Side-chain swaps in a nanobody against a Gemmataceae protein

The target is a carboxypeptidase regulatory-like domain-containing protein from Gemmataceae, possibly a single domain of it: MKCVPVTGSLKVSNKAPEGLLVTLVPENGKDDPSSRPSGVVAADGTYKLSTYNAATRTPIKGAPPGKYKVILSWLPSKRPGDPVDPNPTGKPPVDKLGGRYLNPERSTYEVTVKDEATELAPINLK

The starting binder is a nanobody (VHH): QVQLQESGGGLVQPGGSLRLSCAASGTNLSYNWTGWYRQAPGKERELVASIAPGGITHYAESVEGRFTISRDNVKNTLYLQMNSLKPEDTAMYYCRDFFTDSWGQGTQVTVSS

Predicted starting complex, target first:
Amino acid sequence: MKCVPVTGSLKVSNKAPEGLLVTLVPENGKDDPSSRPSGVVAADGTYKLSTYNAATRTPIKGAPPGKYKVILSWLPSKRPGDPVDPNPTGKPPVDKLGGRYLNPERSTYEVTVKDEATELAPINLK
Amino acid sequence: QVQLQESGGGLVQPGGSLRLSCAASGTNLSYNWTGWYRQAPGKERELVASIAPGGITHYAESVEGRFTISRDNVKNTLYLQMNSLKPEDTAMYYCRDFFTDSWGQGTQVTVSS
């Protein structure tokens, strides 16, 4: 699996959405959910991607070249030692983006990873 | 400057448990893919557990079900809970930050009667 370095930036309401998970879903070819390139937005609003190679069970910096749809999820942070669910009814955590960006078929964000180090276009959510 | 410092190793009997810690500075473990490697004498370093920036975990087959990797983002610390330890788990254990290519100094785990 060949990967190139990939970075980008993201804002929500003109602020850095620290902890937001960015995931790239291949537009064409094989889509293995375990190998989707992903990264977490840092406090400065930037992110960098890595890709899991299931065959070697190792992470690789960056992402394979190609075209992707972007999906976004932003779950509440948890600390080790806190109850995973203080109400054991199993109620799932709520995505801060309301689930609006979870379906790749509805994504309006399409990106291309070049065959070289790539900086993706900024994403600005309202 | 990135620094990773392991602790929690020691001598334990077969079937016992240990918890390893890796305190980080100069990097934020919540943004980076991180993991635990081990190296037994005369063998290559092998990845035993890793945790993705989004929290998904992966394990080597030899430790799955016995070891648990976790992360405390407030303390910026990576953990490895090791249960049901076997003599073949004897090794030097290292934490790694995959994005900075940083390694800790290692902590020795010895499983012996």

The site lies mainly on the target's strands, at S38 to A42, K48 to Y52 and R57 to K61, with loop residues such as E18, A43 and R79 nearby. All three binder CDRs and some framework residues reach it. Numbering runs sequentially along each chain, without an antibody scheme, and swaps are always in the binder. Every structure and every effect on binding described here is computed, not measured.

1. What does F99Y do? In CDR3, F99 rests against target K48, L49, S50 and K61, and its backbone hydrogen-bonds to K61. Prediction: the swap is computed to be favorable, and this mutant becomes the best design so far. Y99 keeps the backbone bond and packs against both lysines, whose long carbon chains suit a ring. No new bond appears, so the contacts leave the gain unexplained.

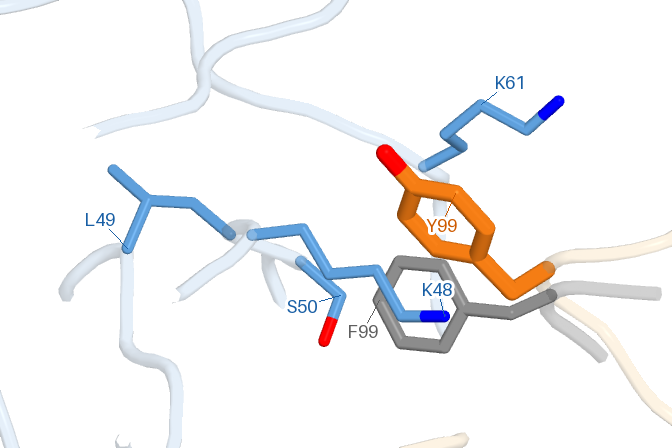
F99Y beside target K48, L49, S50 and K61, with the old side chain gray, the new one orange and the target's residues blue. These views use one predicted model apiece and draw its polar contacts as dashes; the text goes by what most predictions agree on, which may be fewer bonds.

2. How does Y31H/W33D fare? In CDR1, Y31 hydrogen-bonds to target E18 and touches A42, while W33 lies against target Y52 and P59. Prediction: this mutant is expected to be a much weaker binder. The pose shifts, H31 loses E18, and D33 bonds to target S50 but leaves Y52. Either loss could be responsible.

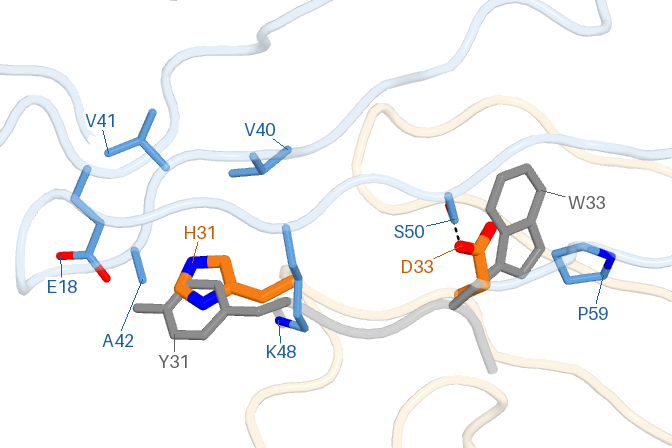
Y31H/W33D with target E18, A42, S50 and P59.

3. What about W33F alone? The tryptophan it replaces packs against target Y52 and P59. Prediction: the swap is predicted to weaken binding, so W33 stays. F33 keeps both partners and adds target S50, and other binder residues gain contacts too. Nothing in those contacts accounts for the setback.

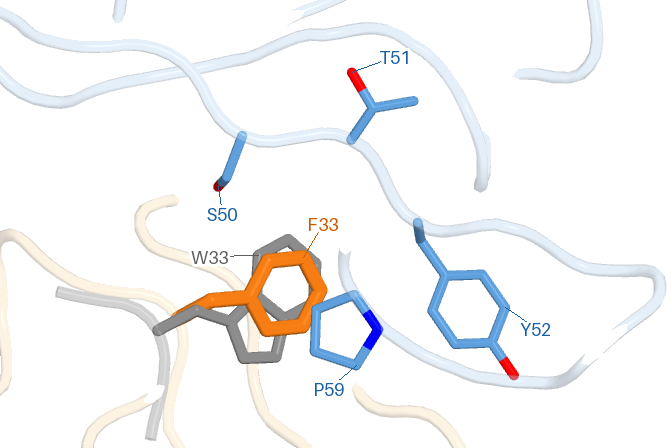
W33F with target S50, Y52 and P59.

4. What follows from G54S/F98L? G54 in CDR2 grazes target V40, and F98 in CDR3 rests on target P59. Prediction: predicted binding is improved, and both swaps are carried forward. The pose shifts, with S54 brushing target L21 and L98 reaching target P59 and K61. Binder H58 gains a hydrogen bond to target Y52, while binder N32 and Y99 each lose one. Leucine may fit this spot better, but this mutant cannot separate the two swaps.

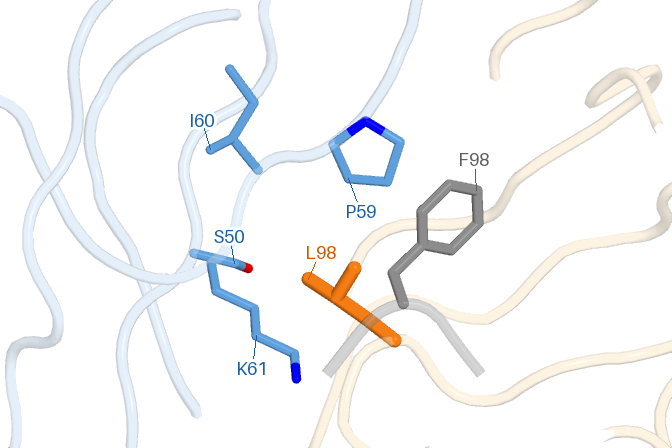
F98L with target S50, P59, I60 and K61.

5. How does T34V/Y99D compare? T34 in CDR1 has no steady target contact. Y99 lies against target K48 and K61 and now hydrogen-bonds to the L49 backbone. Prediction: the pair is computed to be highly unfavorable. V34 makes no steady contact either, and D99 only skims target S50 and K61. Lost ring packing is the likelier cause, though an indirect effect of V34 is possible.

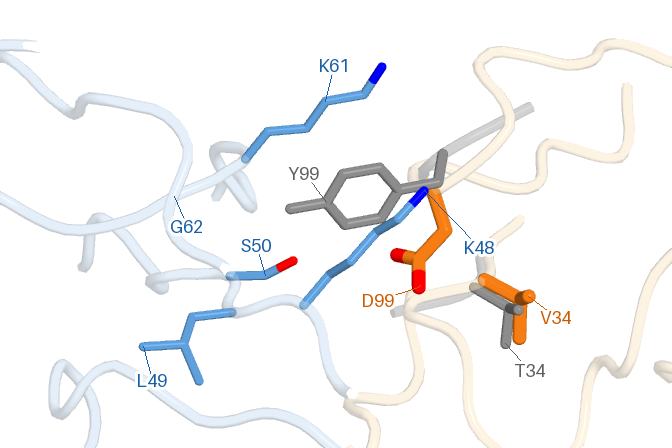
T34V/Y99D with target K48, L49, S50 and K61.

6. What happens with the reversal S54G? S54 makes only glancing contact with target L21. Prediction: predicted binding is essentially unchanged, and the best design so far keeps S54. Glycine grazes L21 just as serine does. This suggests that F98L supplied the gain in mutant 4.

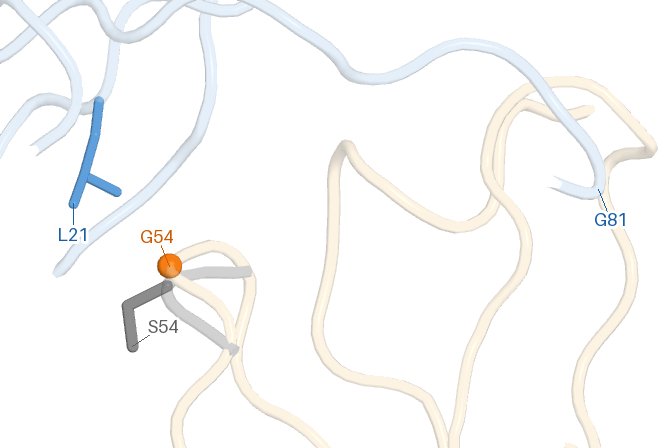
S54G near target L21 and G81.

7. What is the effect of N32D/H58E? N32 in CDR1 brushes target K48, and H58 in CDR2 both packs against and hydrogen-bonds to target Y52. Prediction: the pair is predicted to be tolerated, with no clear gain, and is not adopted. E58 preserves both interactions with Y52. D32 bonds to target S50, but binder Y99 loses its L49 bond and K61 packing, so gains and losses may cancel.

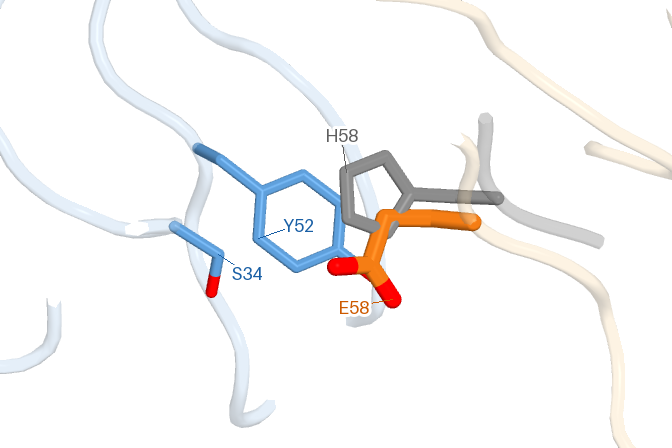
H58E with target S34 and Y52.

8. Where does Y31Q/S54T lead? Y31 packs against target E18 and A42 and hydrogen-bonds to E18 and the A43 backbone, while S54 skims target L21. Prediction: binding is predicted to weaken. T54 sits more firmly on L21, but Q31 retains only A42. The loss of tyrosine's bonds is a plausible cause, although threonine may contribute.

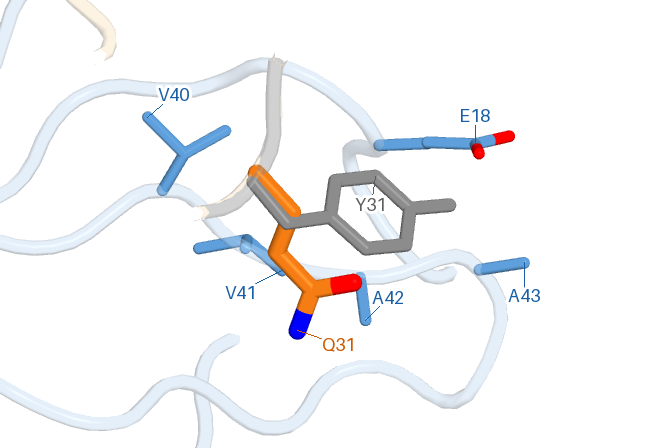
Y31Q with target E18, V40, A42 and A43.

9. What does L98D do? L98 lies against target P59 and K61. Prediction: the swap is predicted to be severely damaging. The mutant cannot be placed on the target with confidence. Despite the nearby lysine, this spot probably needs nonpolar packing, which leucine and phenylalanine offer and aspartate does not.

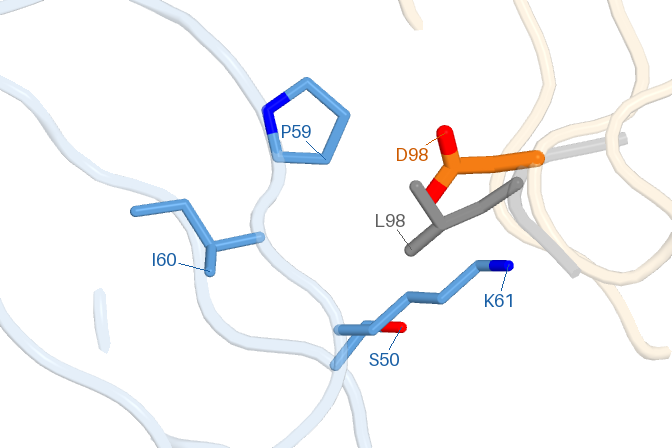
L98D with target S50, P59, I60 and K61.

10. How does Y99Q fare? Y99 packs against target K48 and K61 and bonds to the L49 backbone. Prediction: predicted binding is sharply reduced. No reliable binding arrangement emerges. Glutamine can form hydrogen bonds, but it lacks the broad, flat face that seems to suit the lysine chains.

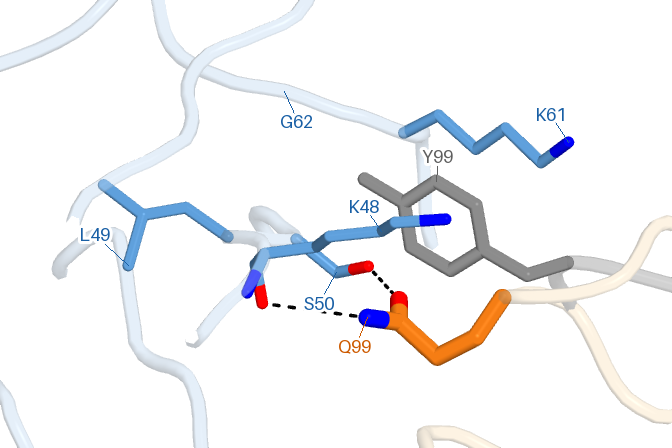
Y99Q with target K48, L49, S50 and K61.

11. And Y99S? It replaces the same tyrosine, with its K48 and K61 packing and L49 bond on the target, by a smaller hydroxyl-bearing residue. Prediction: this is expected to be a far weaker binder. Its placement is uncertain. A hydroxyl close to the backbone presumably cannot reach as far as tyrosine's or fill the ring's space.

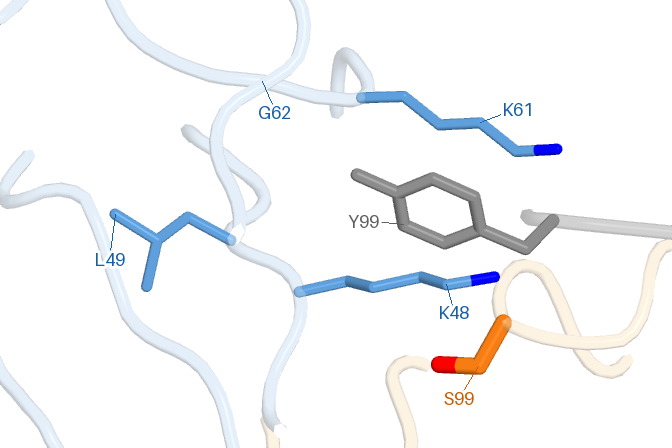
Y99S with target K48, L49, K61 and G62.

12. What comes of Y31R? Y31 touches target E18 and A42 and hydrogen-bonds to E18 and the A43 backbone. Prediction: the swap is computed to be strongly unfavorable. R31 forms a salt bridge with E18 but gives up A42 and A43. One charge pair apparently cannot replace tyrosine's combination of packing and hydrogen bonds.

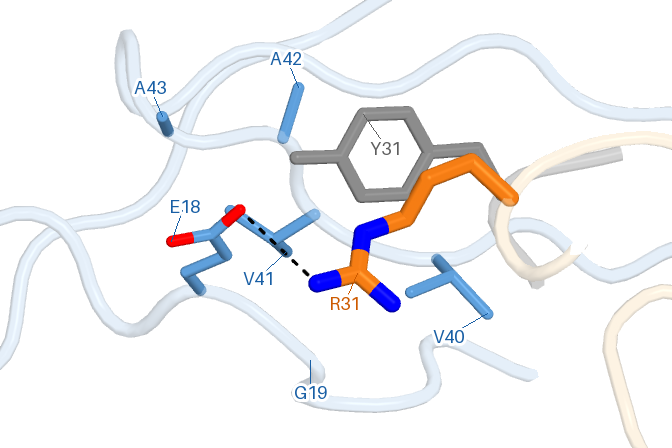
Y31R with target E18, V40, A42 and A43.

13. How does S54Y compare? The serine only just reaches target L21. Prediction: predicted binding is reduced. Y54 does pack against L21, so added contact is no guarantee of improvement. A bulky residue may sit awkwardly in this loop, though the contacts do not show why.

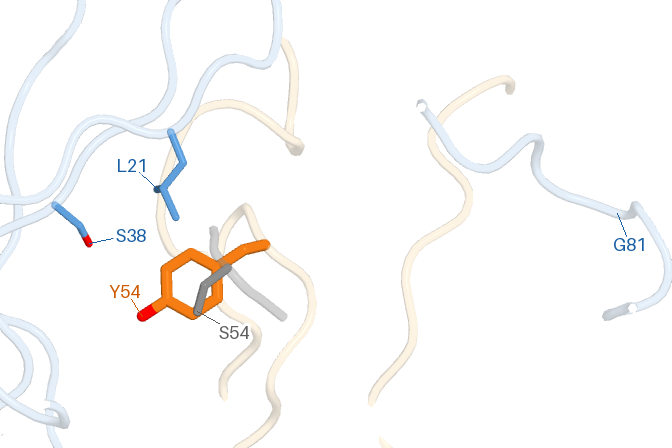
S54Y with target L21, S38 and G81.

14. What does W33F do with S54 and L98 in place? W33 now hydrogen-bonds to target S50 as well as resting on Y52 and P59. Prediction: the swap is predicted to be advantageous, and this mutant becomes the best design so far. F33 packs against all three. Binder Y31 gains target V40 and binder Y99 bonds to the target G62 backbone, while binder H58 loses its Y52 bond. The contrast with mutant 3 suggests that the smaller ring suits the pose adopted after G54S/F98L.

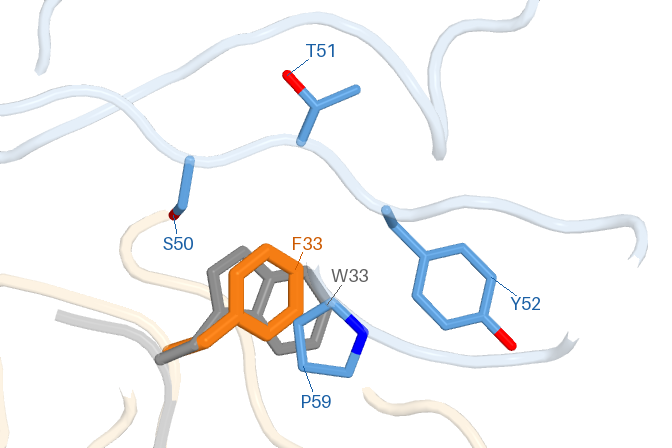
W33F with target S50, T51, Y52 and P59.

15. What is the effect of Y99N? Y99 now packs against target K48, L49 and K61 and bonds to the backbones of L49 and G62. Prediction: the swap is predicted to weaken binding greatly. No dependable pose is found. Asparagine is probably too short and polar to span these partners.

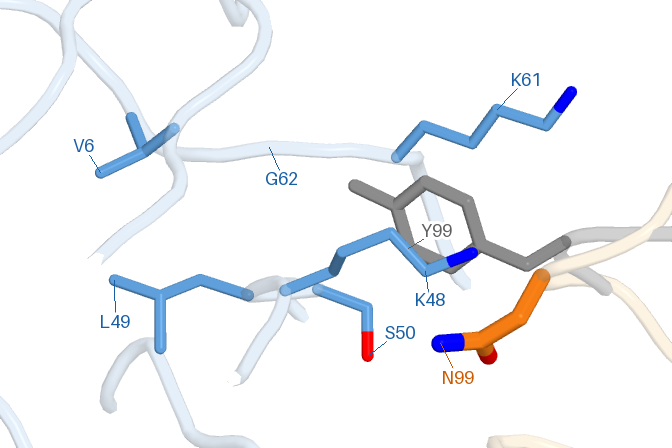
Y99N laid onto the earlier design's pose, with target K48, L49, K61 and G62.

16. How does Y99Q behave alongside F33? It removes the same packing on target K48, L49 and K61, and the same two bonds. Prediction: it is computed to be very unfavorable here too. The binder again has no convincing position. The need for a ring at 99 appears to hold in both backgrounds.

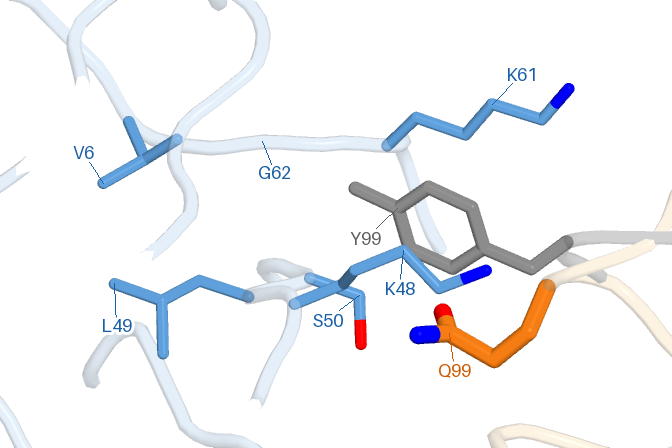
Y99Q laid onto the earlier design's pose, with target K48, L49, K61 and G62.

17. What about F33I/P53Y? F33 rests on target S50, Y52 and P59, and P53 in CDR2 touches target G39. Prediction: the pair is predicted to be highly damaging. The complex cannot be modelled confidently. Isoleucine removes a flat ring, while tyrosine adds bulk and gives up proline's rigidity, so either could be at fault.

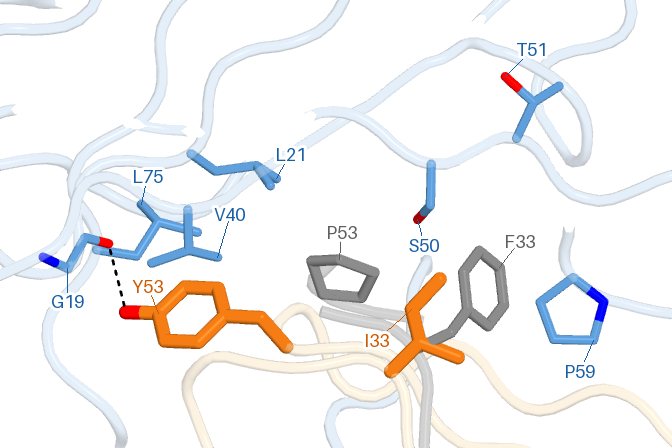
F33I/P53Y with target L21, V40, S50 and P59.

18. How does Y31I/S54V fare? Y31 packs against target E18, V40 and A42, with hydrogen bonds to E18 and the backbones of V40 and A43. S54 grazes target L21. Prediction: this mutant is expected to be a much weaker binder. V54 packs against L21, but I31 keeps only A42. That loss resembles the other position 31 mutants, though valine's share is unknown.

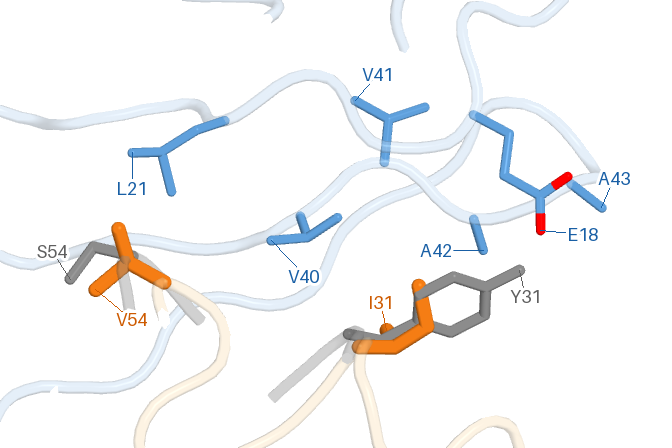
Y31I/S54V with target E18, L21, V40, A42 and A43.

The best design overall is mutant 14, which carries W33F/G54S/F98L/F99Y. It has a confidently modelled interface and is expected to be a much stronger binder than the starting design.

Its sequence is: QVQLQESGGGLVQPGGSLRLSCAASGTNLSYNFTGWYRQAPGKERELVASIAPSGITHYAESVEGRFTISRDNVKNTLYLQMNSLKPEDTAMYYCRDLYTDSWGQGTQVTVSS

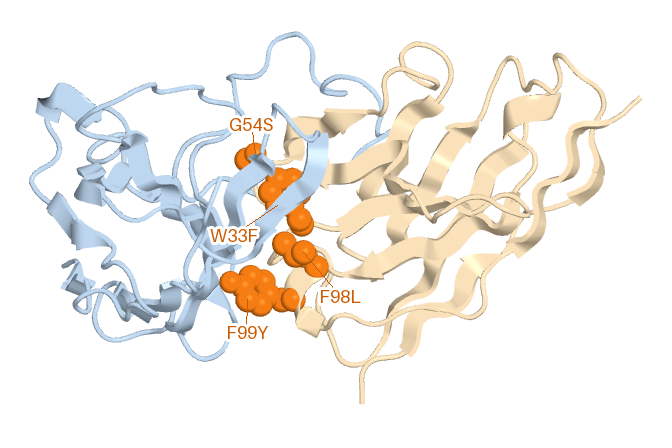
The final complex, with the target pale blue, the binder pale orange and the side chains that differ from the start as orange spheres.

For this target, the predictions favor three aromatic anchors and one nonpolar neighbor on the binder. Tyrosine at 99 lies against target K48, L49 and K61 and bonds to the target backbone. Tyrosine at 31 covers target E18, V40 and A42 and bonds to E18 and A43. A ring at 33 covers target Y52 and P59, with phenylalanine preferred only once G54S/F98L is present. Leucine at 98 packs against target P59 and K61.

Around these, the final model has salt bridges from binder D101 to target K61 and from binder E64 to target R57, neither tested by a swap. Binder position 54 does equally well with glycine or serine, and N32D/H58E is tolerated as a pair.

The predictions argue against short or flexible polar residues at 99, bulk at 54, and trading packing for charge, as in Y31R and L98D, even beside an oppositely charged target residue. They also favor retesting a swap after the pose shifts, since its effect can reverse.